# Side-chain changes in an antibody against an Aeromonas AlpA protein

The target is an AlpA family phage regulatory protein from Aeromonas. Its site is a largely helical surface, edged by loops, where charged and hydrophobic side chains sit close together.

Target sequence: MNQKATRSTYIKGAERLHADPHATADVKPSSPAARSYHFLLIREVLALIPVSKTTWYDGIRKGIYPKGYSLGGRSVAWRSCDIEDLMQKLVGGM

Starting antibody Fv: VH: EVQLVQSGAEVKKPGASVKVSCKASGYTFTDSAIHWVRQAPGQGLEWIGGIYPGFSMEFYRRKFQGRVTMTADTSTSTVYMELSSLRSEDTAVYYCARSLRGKLYFDYWGQGTLVTVSS VL: DVQVTQSPSSLSASVGDRVTITCRSSESLEFDPNENVLSWYLHKPGKAPQLLIYEASNRASGVPDRFSGSGSGTDFTLTISSLQPEDFATYYCQQNLRLPFTFGQGTKVEIK

Co-folded model of the target and the binder:
């Protein structure tokens, strides 16, 4: 069970920064072997992480943003847990 | 065949909370997001936030942060929106709406739930 | 936040008229070339909003041919080529590129 409670997640900008005191103080997942996730498609990711498509892929190449996974047929997606971690990192230190 | 059916109208006093439900059917509940949009009397549409059912990823508009909580129950294919510390300006019709994976526009909407906040 | 602003706020027209409503975004809504992430909705009192146009120019399923969307970048238009009695409603544009997903203030179309 990776869902202990509903998590508040925010987009970059005023709406996202407002939620910082709630979400970023929570407990990190302690079981690296069994983390649950769903796949997010590029538009879903970039609605949450408000950068251009070019900036996103440049950031992946530079190791700033998480790599995607191929879903066959040339589709690429990102794990929701990796995006959540990025969002917490952006709220907490950016 | 896609349907979003919301709970009935609510009358609340200032300072109370309201919890509106949105039951989804006709599609795989976890393949989309559910958003909440409201319309106060004489006003336009206002996006409140949304949730991806099946994993804890919620996102809220800043003005509602701290007063709104969205949850999902996958066993009943139902999303809930709870708005606390109600004020008279929270009087509105509240809609749930579905966004398709990867597209993000709202293709199916619930029928709306009138929430009235009055002394 | 990305803001979208509609013009006009209201208009009156006769059945059969061509009606245009504009939506301007504070930022470009282009995701890829020819992919602009703007939606149009129709809303009648007492009814749920109905999706008309997605991604600036695509009609949603079941939407009559008289509705069309155009534009790119920051400037978008909804056109009703021949207004019908059932088109009396308020129309909203919405940007779906960045959270928060913001709506225009609405355009009320009244039939003379």
């Amino acid at each position: 069970m990776n869902q202990k409670a509903t998590r508040s997640t925010y987009i970059k900008g005023a709406e996202r920064l407002h939620a910082d005191p709630h979400a970023t103080a929570d407990v990190k997942p302690s079981s690296p072997a069994a983390r649950s996730y769903h796949f997010l498609l590029i538009r879903e990711v970039l609605a949450l992480i408000p950068v251009s498509k070019t900036t996103w892929y440049d950031g992946i190449r530079k190791g700033i943003y998480p790599k995607g996974y191929s879903l066959g047929g040339r589709s690429v997606a990102w794990r929701s847990c990796d995006i959540e971690d990025l969002m917490q990192k952006l709220v907490g230190g950016m | 065949e896609v349907q979003l059916v919301q709970s009935g109208a609510e009358v609340k006093k200032p300072g109370a909370s309201v919890k509106v439900s949105c039951k989804a059917s006709g599609y795989t509940f976890t393949d989309s997001a559910i958003h909440w949009v409201r319309q106060a009397p004489g006003q336009g549409l206002e996006w409140i936030g949304g949730i991806y059912p099946g994993f804890s990823m919620e996102f809220y508009r800043r003005k509602f942060q701290g007063r709104v909580t969205m949850t999902a129950d996958t066993s009943t294919s139902t999303v809930y929106m709870e708005l606390s510390s109600l004020r008279s300006e929270d009087t509105a019709v509240y809609y749930c709406a579905r966004s398709l994976r990867g597209k993000l526009y709202f293709d199916y909407w619930g029928q709306g739930t009138l929430v009235t906040v009055s002394s | 936040d990305v803001q979208v602003t509609q013009s006009p706020s209201s208009l009156s027209a006769s059945v059969g008229d061509r009606v245009t409503i504009t939506c301007r975004s504070s930022e470009s809504l282009e995701f890829d070339p020819n992919e602009n992430v703007l939606s149009w909705y129709l809303h009648k009192p007492g009814k749920a909003p109905q999706l008309l146009i997605y991604e600036a120019s695509n009609r949603a399923s079941g939407v009559p041919d008289r509705f069309s969307g155009s534009g790119s970048g920051t400037d978008f238009t909804l056109t009703i080529s021949s207004l019908q009695p059932e088109d009396f409603a308020t129309y909203y544009c919405q940007q779906n590129l960045r959270l928060p997903f913001t709506f225009g203030q609405g355009t009320k179309v009244e039939i003379k």

Residues are numbered sequentially along each chain, not by an antibody scheme, and binder residues are marked heavy or light. All structures and outcomes here are computed rather than measured.

## 1. Light L99V

Problem: Light L99 in CDR-L3 rests against target A47 and L48, with a backbone hydrogen bond to A47. Is complex formation favoured or disfavoured by L99V?

Solution: Strongly favoured in the prediction, so the change is kept. Valine makes the same contacts, while the pose shifts and light R98 loses its hydrogen bonds to the backbone of target L46 and V51. The shorter side chain may let the loop seat better.

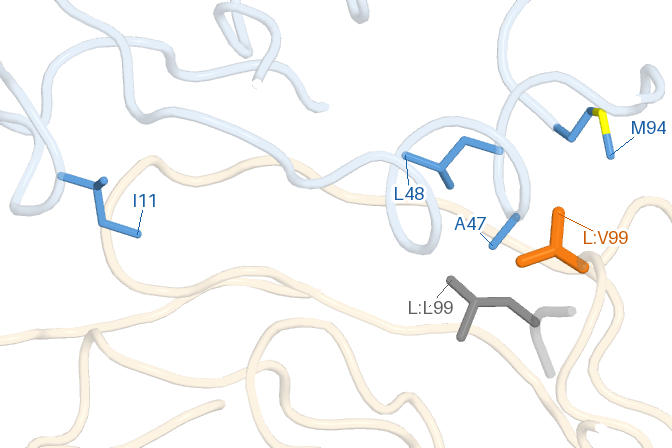
Light L99V near target A47 and L48, with the old side chain gray, the new one orange and target residues blue. In every panel, a dashed line is a polar contact in that particular model; the description keeps to bonds found in a majority of the models.

## 2. Heavy D31W and F59T

Problem: Heavy D31 in CDR-H1 has no lasting contact, while heavy F59 in CDR-H2 lies against target L48. Is binding better after D31W and F59T, or not?

Solution: Not. It is predicted to be far worse. Tryptophan only grazes target H22, and threonine has no steady partner. Losing hydrophobic packing is a plausible cause, though neither change is tested alone.

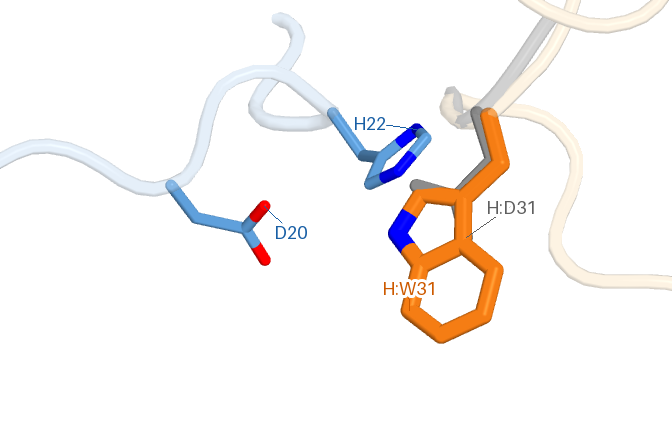
Heavy D31W near target D20 and H22.

## 3. Light L97Y and F101Y

Problem: In CDR-L3, light L97 brushes target R43, L46 and A47, and light F101 sits against A47. Is binding preserved in the variant with L97Y and F101Y?

Solution: No, predicted binding is reduced. Light Y97 skims target L46 and A47, and light Y101 still meets A47. The pose shifts, perhaps to accommodate the added bulk and hydroxyls.

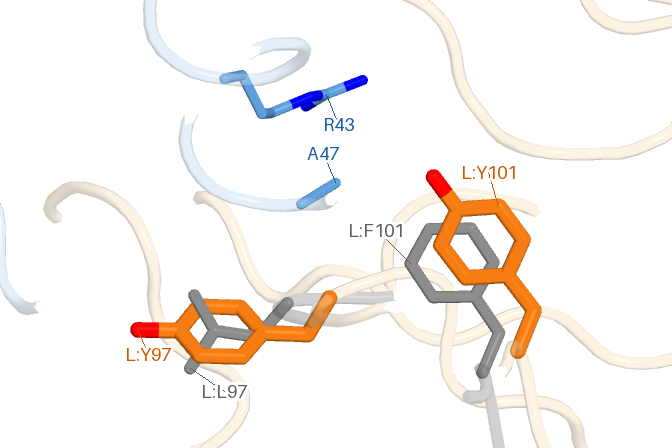
Light L97Y and F101Y beside target R43 and A47.

## 4. Heavy G54Q and light V99L

Problem: Heavy G54 in CDR-H2 has no steady contact, and light V99 meets target A47 and L48. Should the pairing of G54Q and V99L be avoided?

Solution: Yes, predicted binding drops sharply. Glutamine finds no partner, and leucine keeps valine's contacts. Undoing variant 1 could explain the loss, even though light R98 regains its hydrogen bonds.

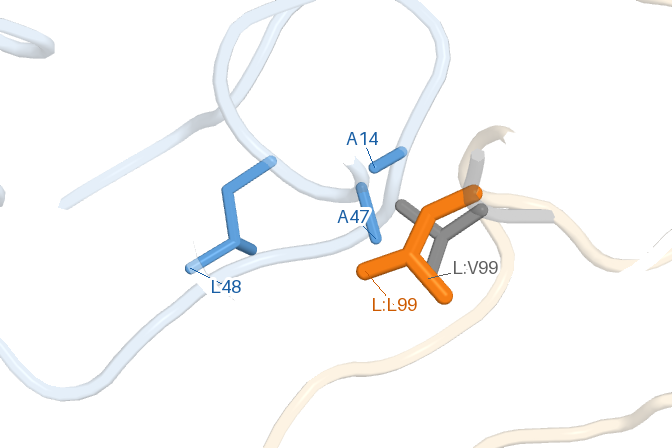
Light V99L near target A14, A47 and L48.

## 5. Light V99W

Problem: Besides packing, light V99 bonds backbone to backbone with target A47. Will V99W let the binder engage the target more strongly?

Solution: No, much less strongly in the model. Tryptophan touches target A47 and L48 but loses the hydrogen bond. Like leucine, it seems too large to seat well here.

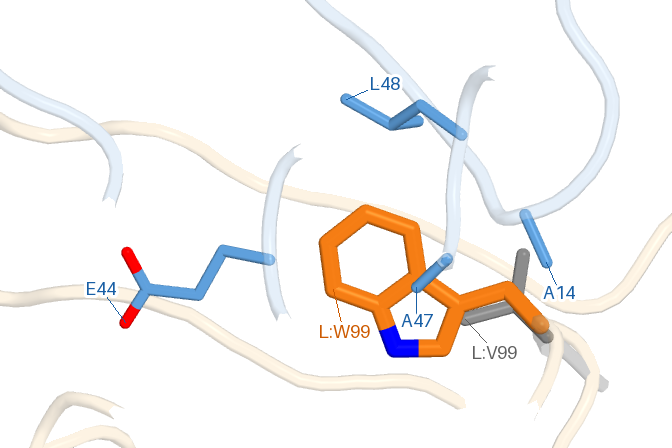
Light V99W near target E44, A47 and L48.

## 6. Heavy G102T and light D32F

Problem: The backbone of heavy G102 in CDR-H3 hydrogen-bonds to target E44, and light D32 in CDR-L1 forms a salt bridge with target K53. Is complex formation favoured or disfavoured by G102T with D32F?

Solution: Heavily disfavoured in the prediction, with no reliable pose from which to read contacts. Threonine may crowd the loop, and phenylalanine cannot pair with lysine's charge. Either could be responsible.

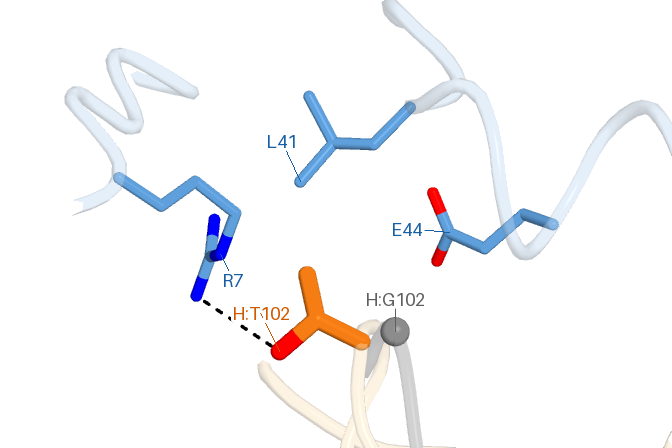
Heavy G102T with target R7, L41 and E44.

## 7. Heavy R101K and light E35R

Problem: Heavy R101 in CDR-H3 forms a salt bridge with target E44 and bonds to the backbone of target F39. Light E35 in CDR-L1 pairs with target R43. Is binding better after R101K and E35R, or not?

Solution: Not. Computed binding is far worse, and the pose is uncertain. Lysine conserves its position's charge, so suspicion falls on light E35R, which puts a positive charge near target R43.

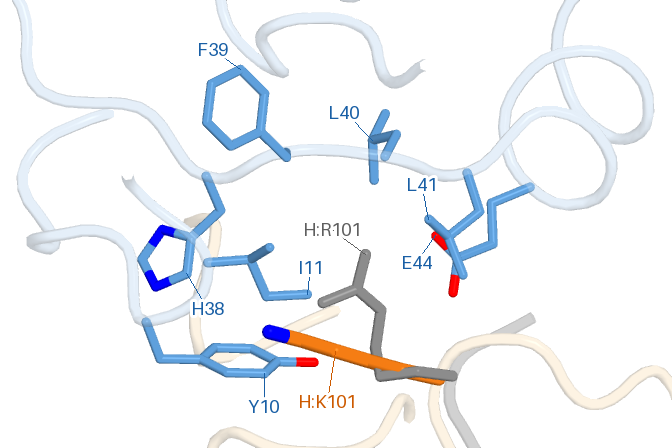
Heavy R101K, overlaid on the earlier pose, with target F39, L41 and E44.

## 8. Heavy F55T

Problem: In the best design so far, still variant 1, heavy F55 in CDR-H2 contacts target H38, L40 and S80. Is binding preserved in the F55T variant?

Solution: Preserved and improved, by prediction, and the change carries forward. Threonine nestles against target Y10, S36, Y37 and H38 and hydrogen-bonds to H38. As the pose shifts, heavy Y52 gains a hydrogen bond to target E44. A small polar residue appears to suit this target loop.

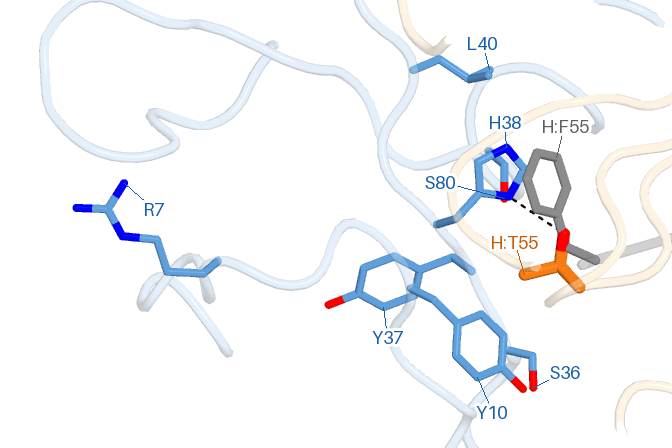
Heavy F55T among target Y10, S36, Y37 and H38.

## 9. Heavy M57W

Problem: Heavy M57 in CDR-H2 lies against target H38, L40 and E84. Should M57W be avoided?

Solution: Not necessarily; it is predicted to be neutral, and methionine stays. Tryptophan also reaches target L48, S80 and M87 and hydrogen-bonds to E84, but heavy R101 loses a hydrogen bond to target T9. Gains and losses may cancel.

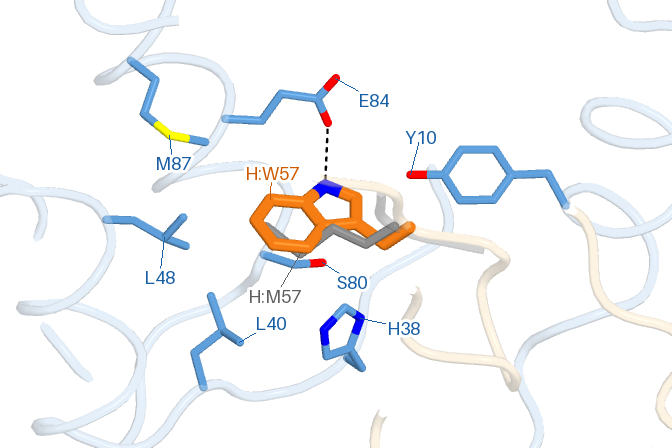
Heavy M57W among target H38, L40, E84 and M87.

## 10. Light V37Y and R98V

Problem: Light V37 in CDR-L1 touches target R43, and light R98 in CDR-L3 leans on target P50. Will V37Y and R98V let the binder engage more strongly?

Solution: No, less strongly in the model. Both positions keep their partners, while the pose shifts and heavy R101 loses its bond to target T9. Variant 9 tolerates that loss, so the contacts offer no clear explanation.

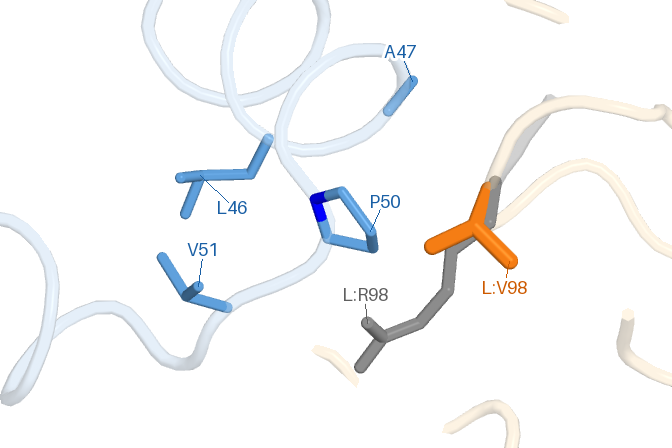
Light R98V near target P50 and V51.

## 11. Heavy Y52I

Problem: Heavy Y52 in CDR-H2 contacts target H38, L40 and E44 and hydrogen-bonds to E44. Is complex formation favoured or disfavoured by Y52I?

Solution: Strongly disfavoured, as computed. Isoleucine scarcely reaches target H38 and L40 and misses E44, while heavy T55 slips off target Y37. The position probably needs tyrosine's reach, its hydroxyl or both.

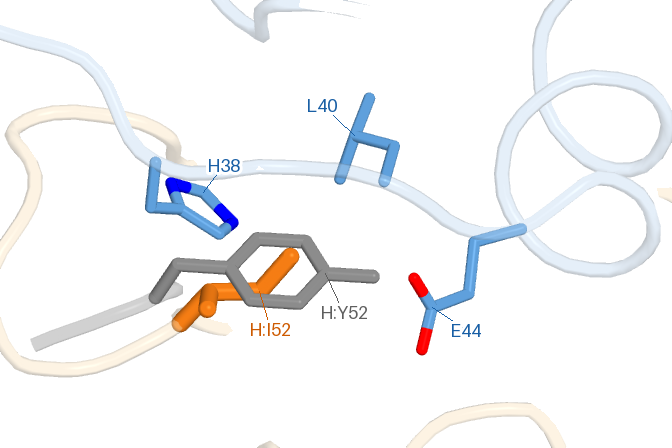
Heavy Y52I with target H38, L40 and E44.

## 12. Heavy R101K

Problem: Heavy R101 now hydrogen-bonds to target T9 and the F39 backbone, and pairs with E44. Is binding better after R101K alone, or not?

Solution: Not better; predicted binding is about unchanged, and arginine stays. Lysine keeps the links to target F39 and E44 and trades T9 for L41, though heavy G102 loses its hydrogen bond. This tolerance, albeit in a different background, further implicates light E35R in variant 7.

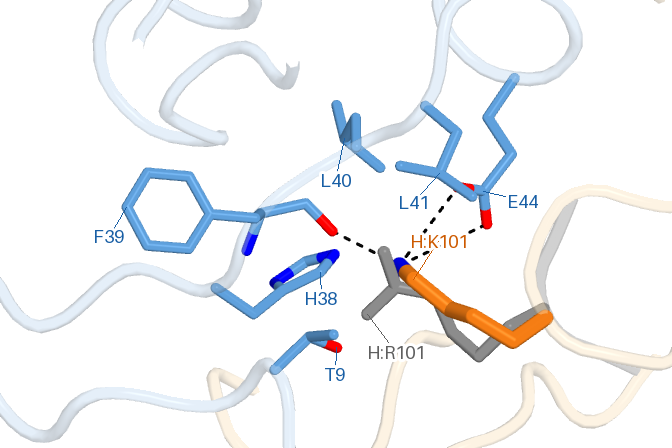
Heavy R101K near target T9, F39, L41 and E44.

## 13. Heavy G54A and light N96D

Problem: The backbone of heavy G54 now hydrogen-bonds to target Y10, while light N96 in CDR-L3 only brushes target R43. Is binding preserved with G54A and N96D?

Solution: Preserved and improved in the prediction, so both changes are kept. Alanine rests on target H38, and aspartate makes a salt bridge and a backbone hydrogen bond with target R43. Light V99 stops packing against target A47. The new charge pair plausibly helps, but the credit cannot be divided.

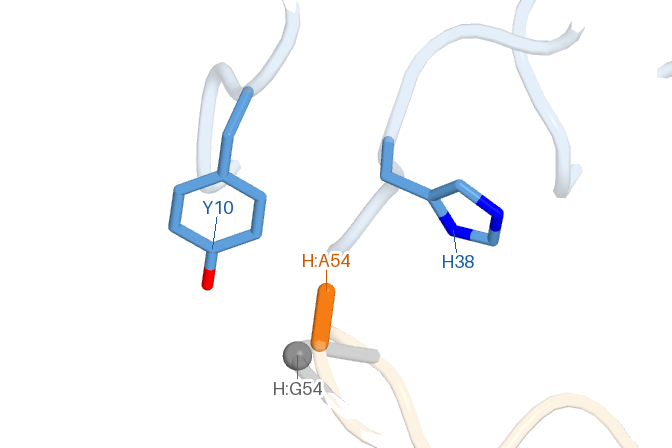
Heavy G54A beside target Y10 and H38.

## 14. Heavy T55F

Problem: Heavy T55 touches target Y37 and H38 and hydrogen-bonds to H38. Should T55F be avoided?

Solution: Yes, predicted binding drops. Phenylalanine returns to target H38, L40 and S80 without that bond, and heavy Y52 loses its bond to E44 and its packing against H38 and L40. Mirroring variant 8, this suggests threonine also helps position the tyrosine.

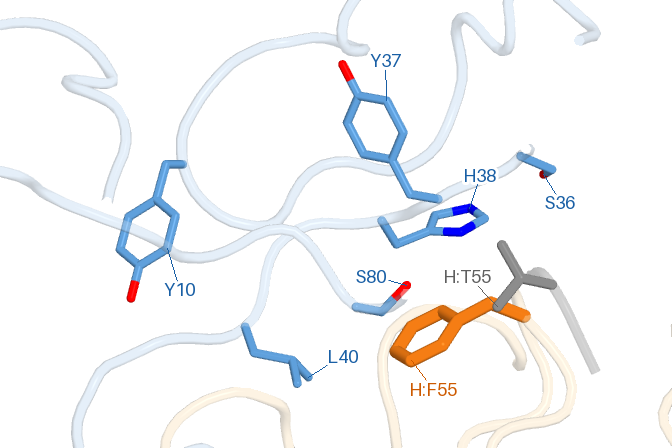
Heavy T55F among target Y37, H38, L40 and S80.

## 15. Light V99P

Problem: Light V99 retains its backbone hydrogen bond to target A47. Will V99P let the binder engage the target more strongly?

Solution: No, less strongly, as modelled. Proline sits against target A47 and P50, but the bond disappears, probably because proline has no backbone NH. In the shifted pose, heavy Y52 also loses its bond to target E44.

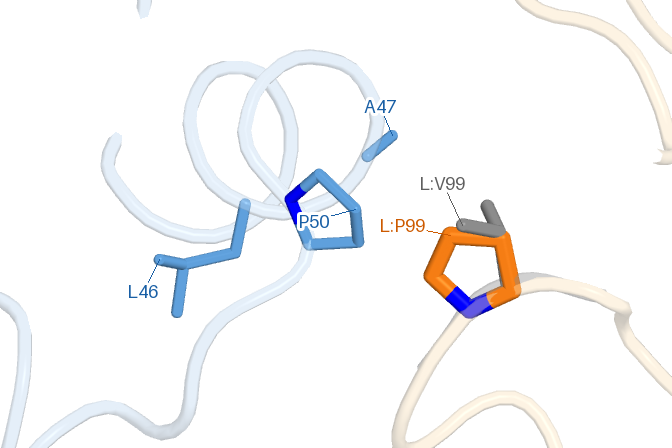
Light V99P near target L46, A47 and P50.

## 16. Heavy G102V

Problem: Heavy G102 bonds to target E44 through its backbone. Is complex formation favoured or disfavoured by G102V?

Solution: Greatly disfavoured in the prediction, and no dependable pose emerges. Consistent with variant 6, the loop may lack room for a branched side chain or need glycine's backbone flexibility.

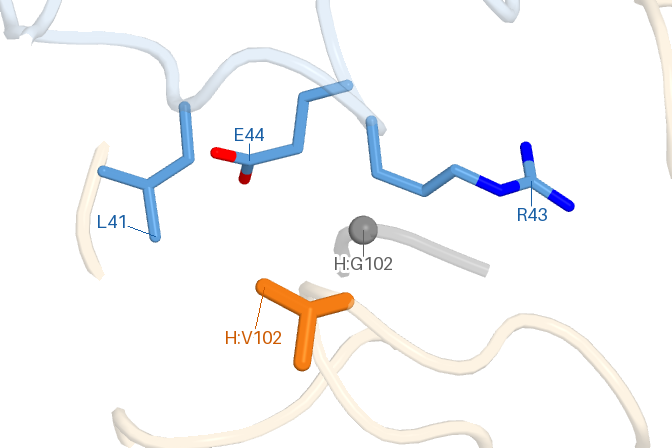
Heavy G102V with target L41, R43 and E44.

## What this target wants

The best design overall is variant 13, carrying heavy G54A and F55T with light N96D and L99V. It is predicted to bind far better than the start, through a confidently modelled interface.

Final sequence: VH: EVQLVQSGAEVKKPGASVKVSCKASGYTFTDSAIHWVRQAPGQGLEWIGGIYPATSMEFYRRKFQGRVTMTADTSTSTVYMELSSLRSEDTAVYYCARSLRGKLYFDYWGQGTLVTVSS VL: DVQVTQSPSSLSASVGDRVTITCRSSESLEFDPNENVLSWYLHKPGKAPQLLIYEASNRASGVPDRFSGSGSGTDFTLTISSLQPEDFATYYCQQDLRVPFTFGQGTKVEIK

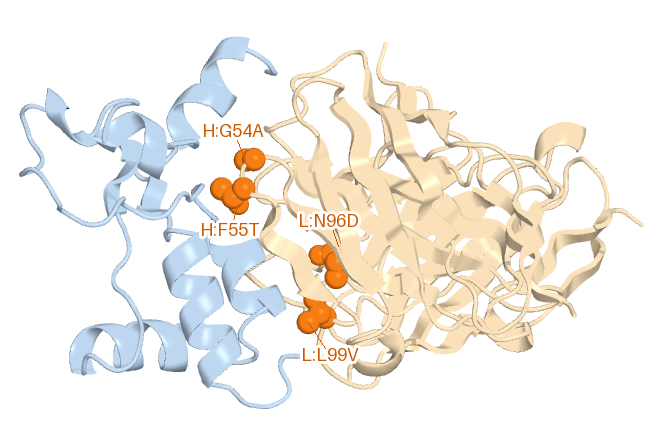
The final complex, with the target pale blue, the binder pale orange and side chains that differ from the start as orange spheres.

Around target H38 and E44, the predictions favour tyrosine at heavy 52, a small hydrogen-bonding threonine at heavy 55 and glycine at heavy 102. At target A47, they favour a compact valine at light 99 with its backbone NH available. The best design also offers acidic light D96 and D32 to target R43 and K53, heavy A54 to target H38 and aromatic heavy F59 to target L48, although none of these is tested alone.

Heavy 57 tolerates tryptophan and heavy 101 tolerates lysine, without predicted gain. The predictions argue against bulk or proline at light 99, branched side chains at heavy 102, isoleucine at heavy 52 and, more tentatively, positive charge facing target R43.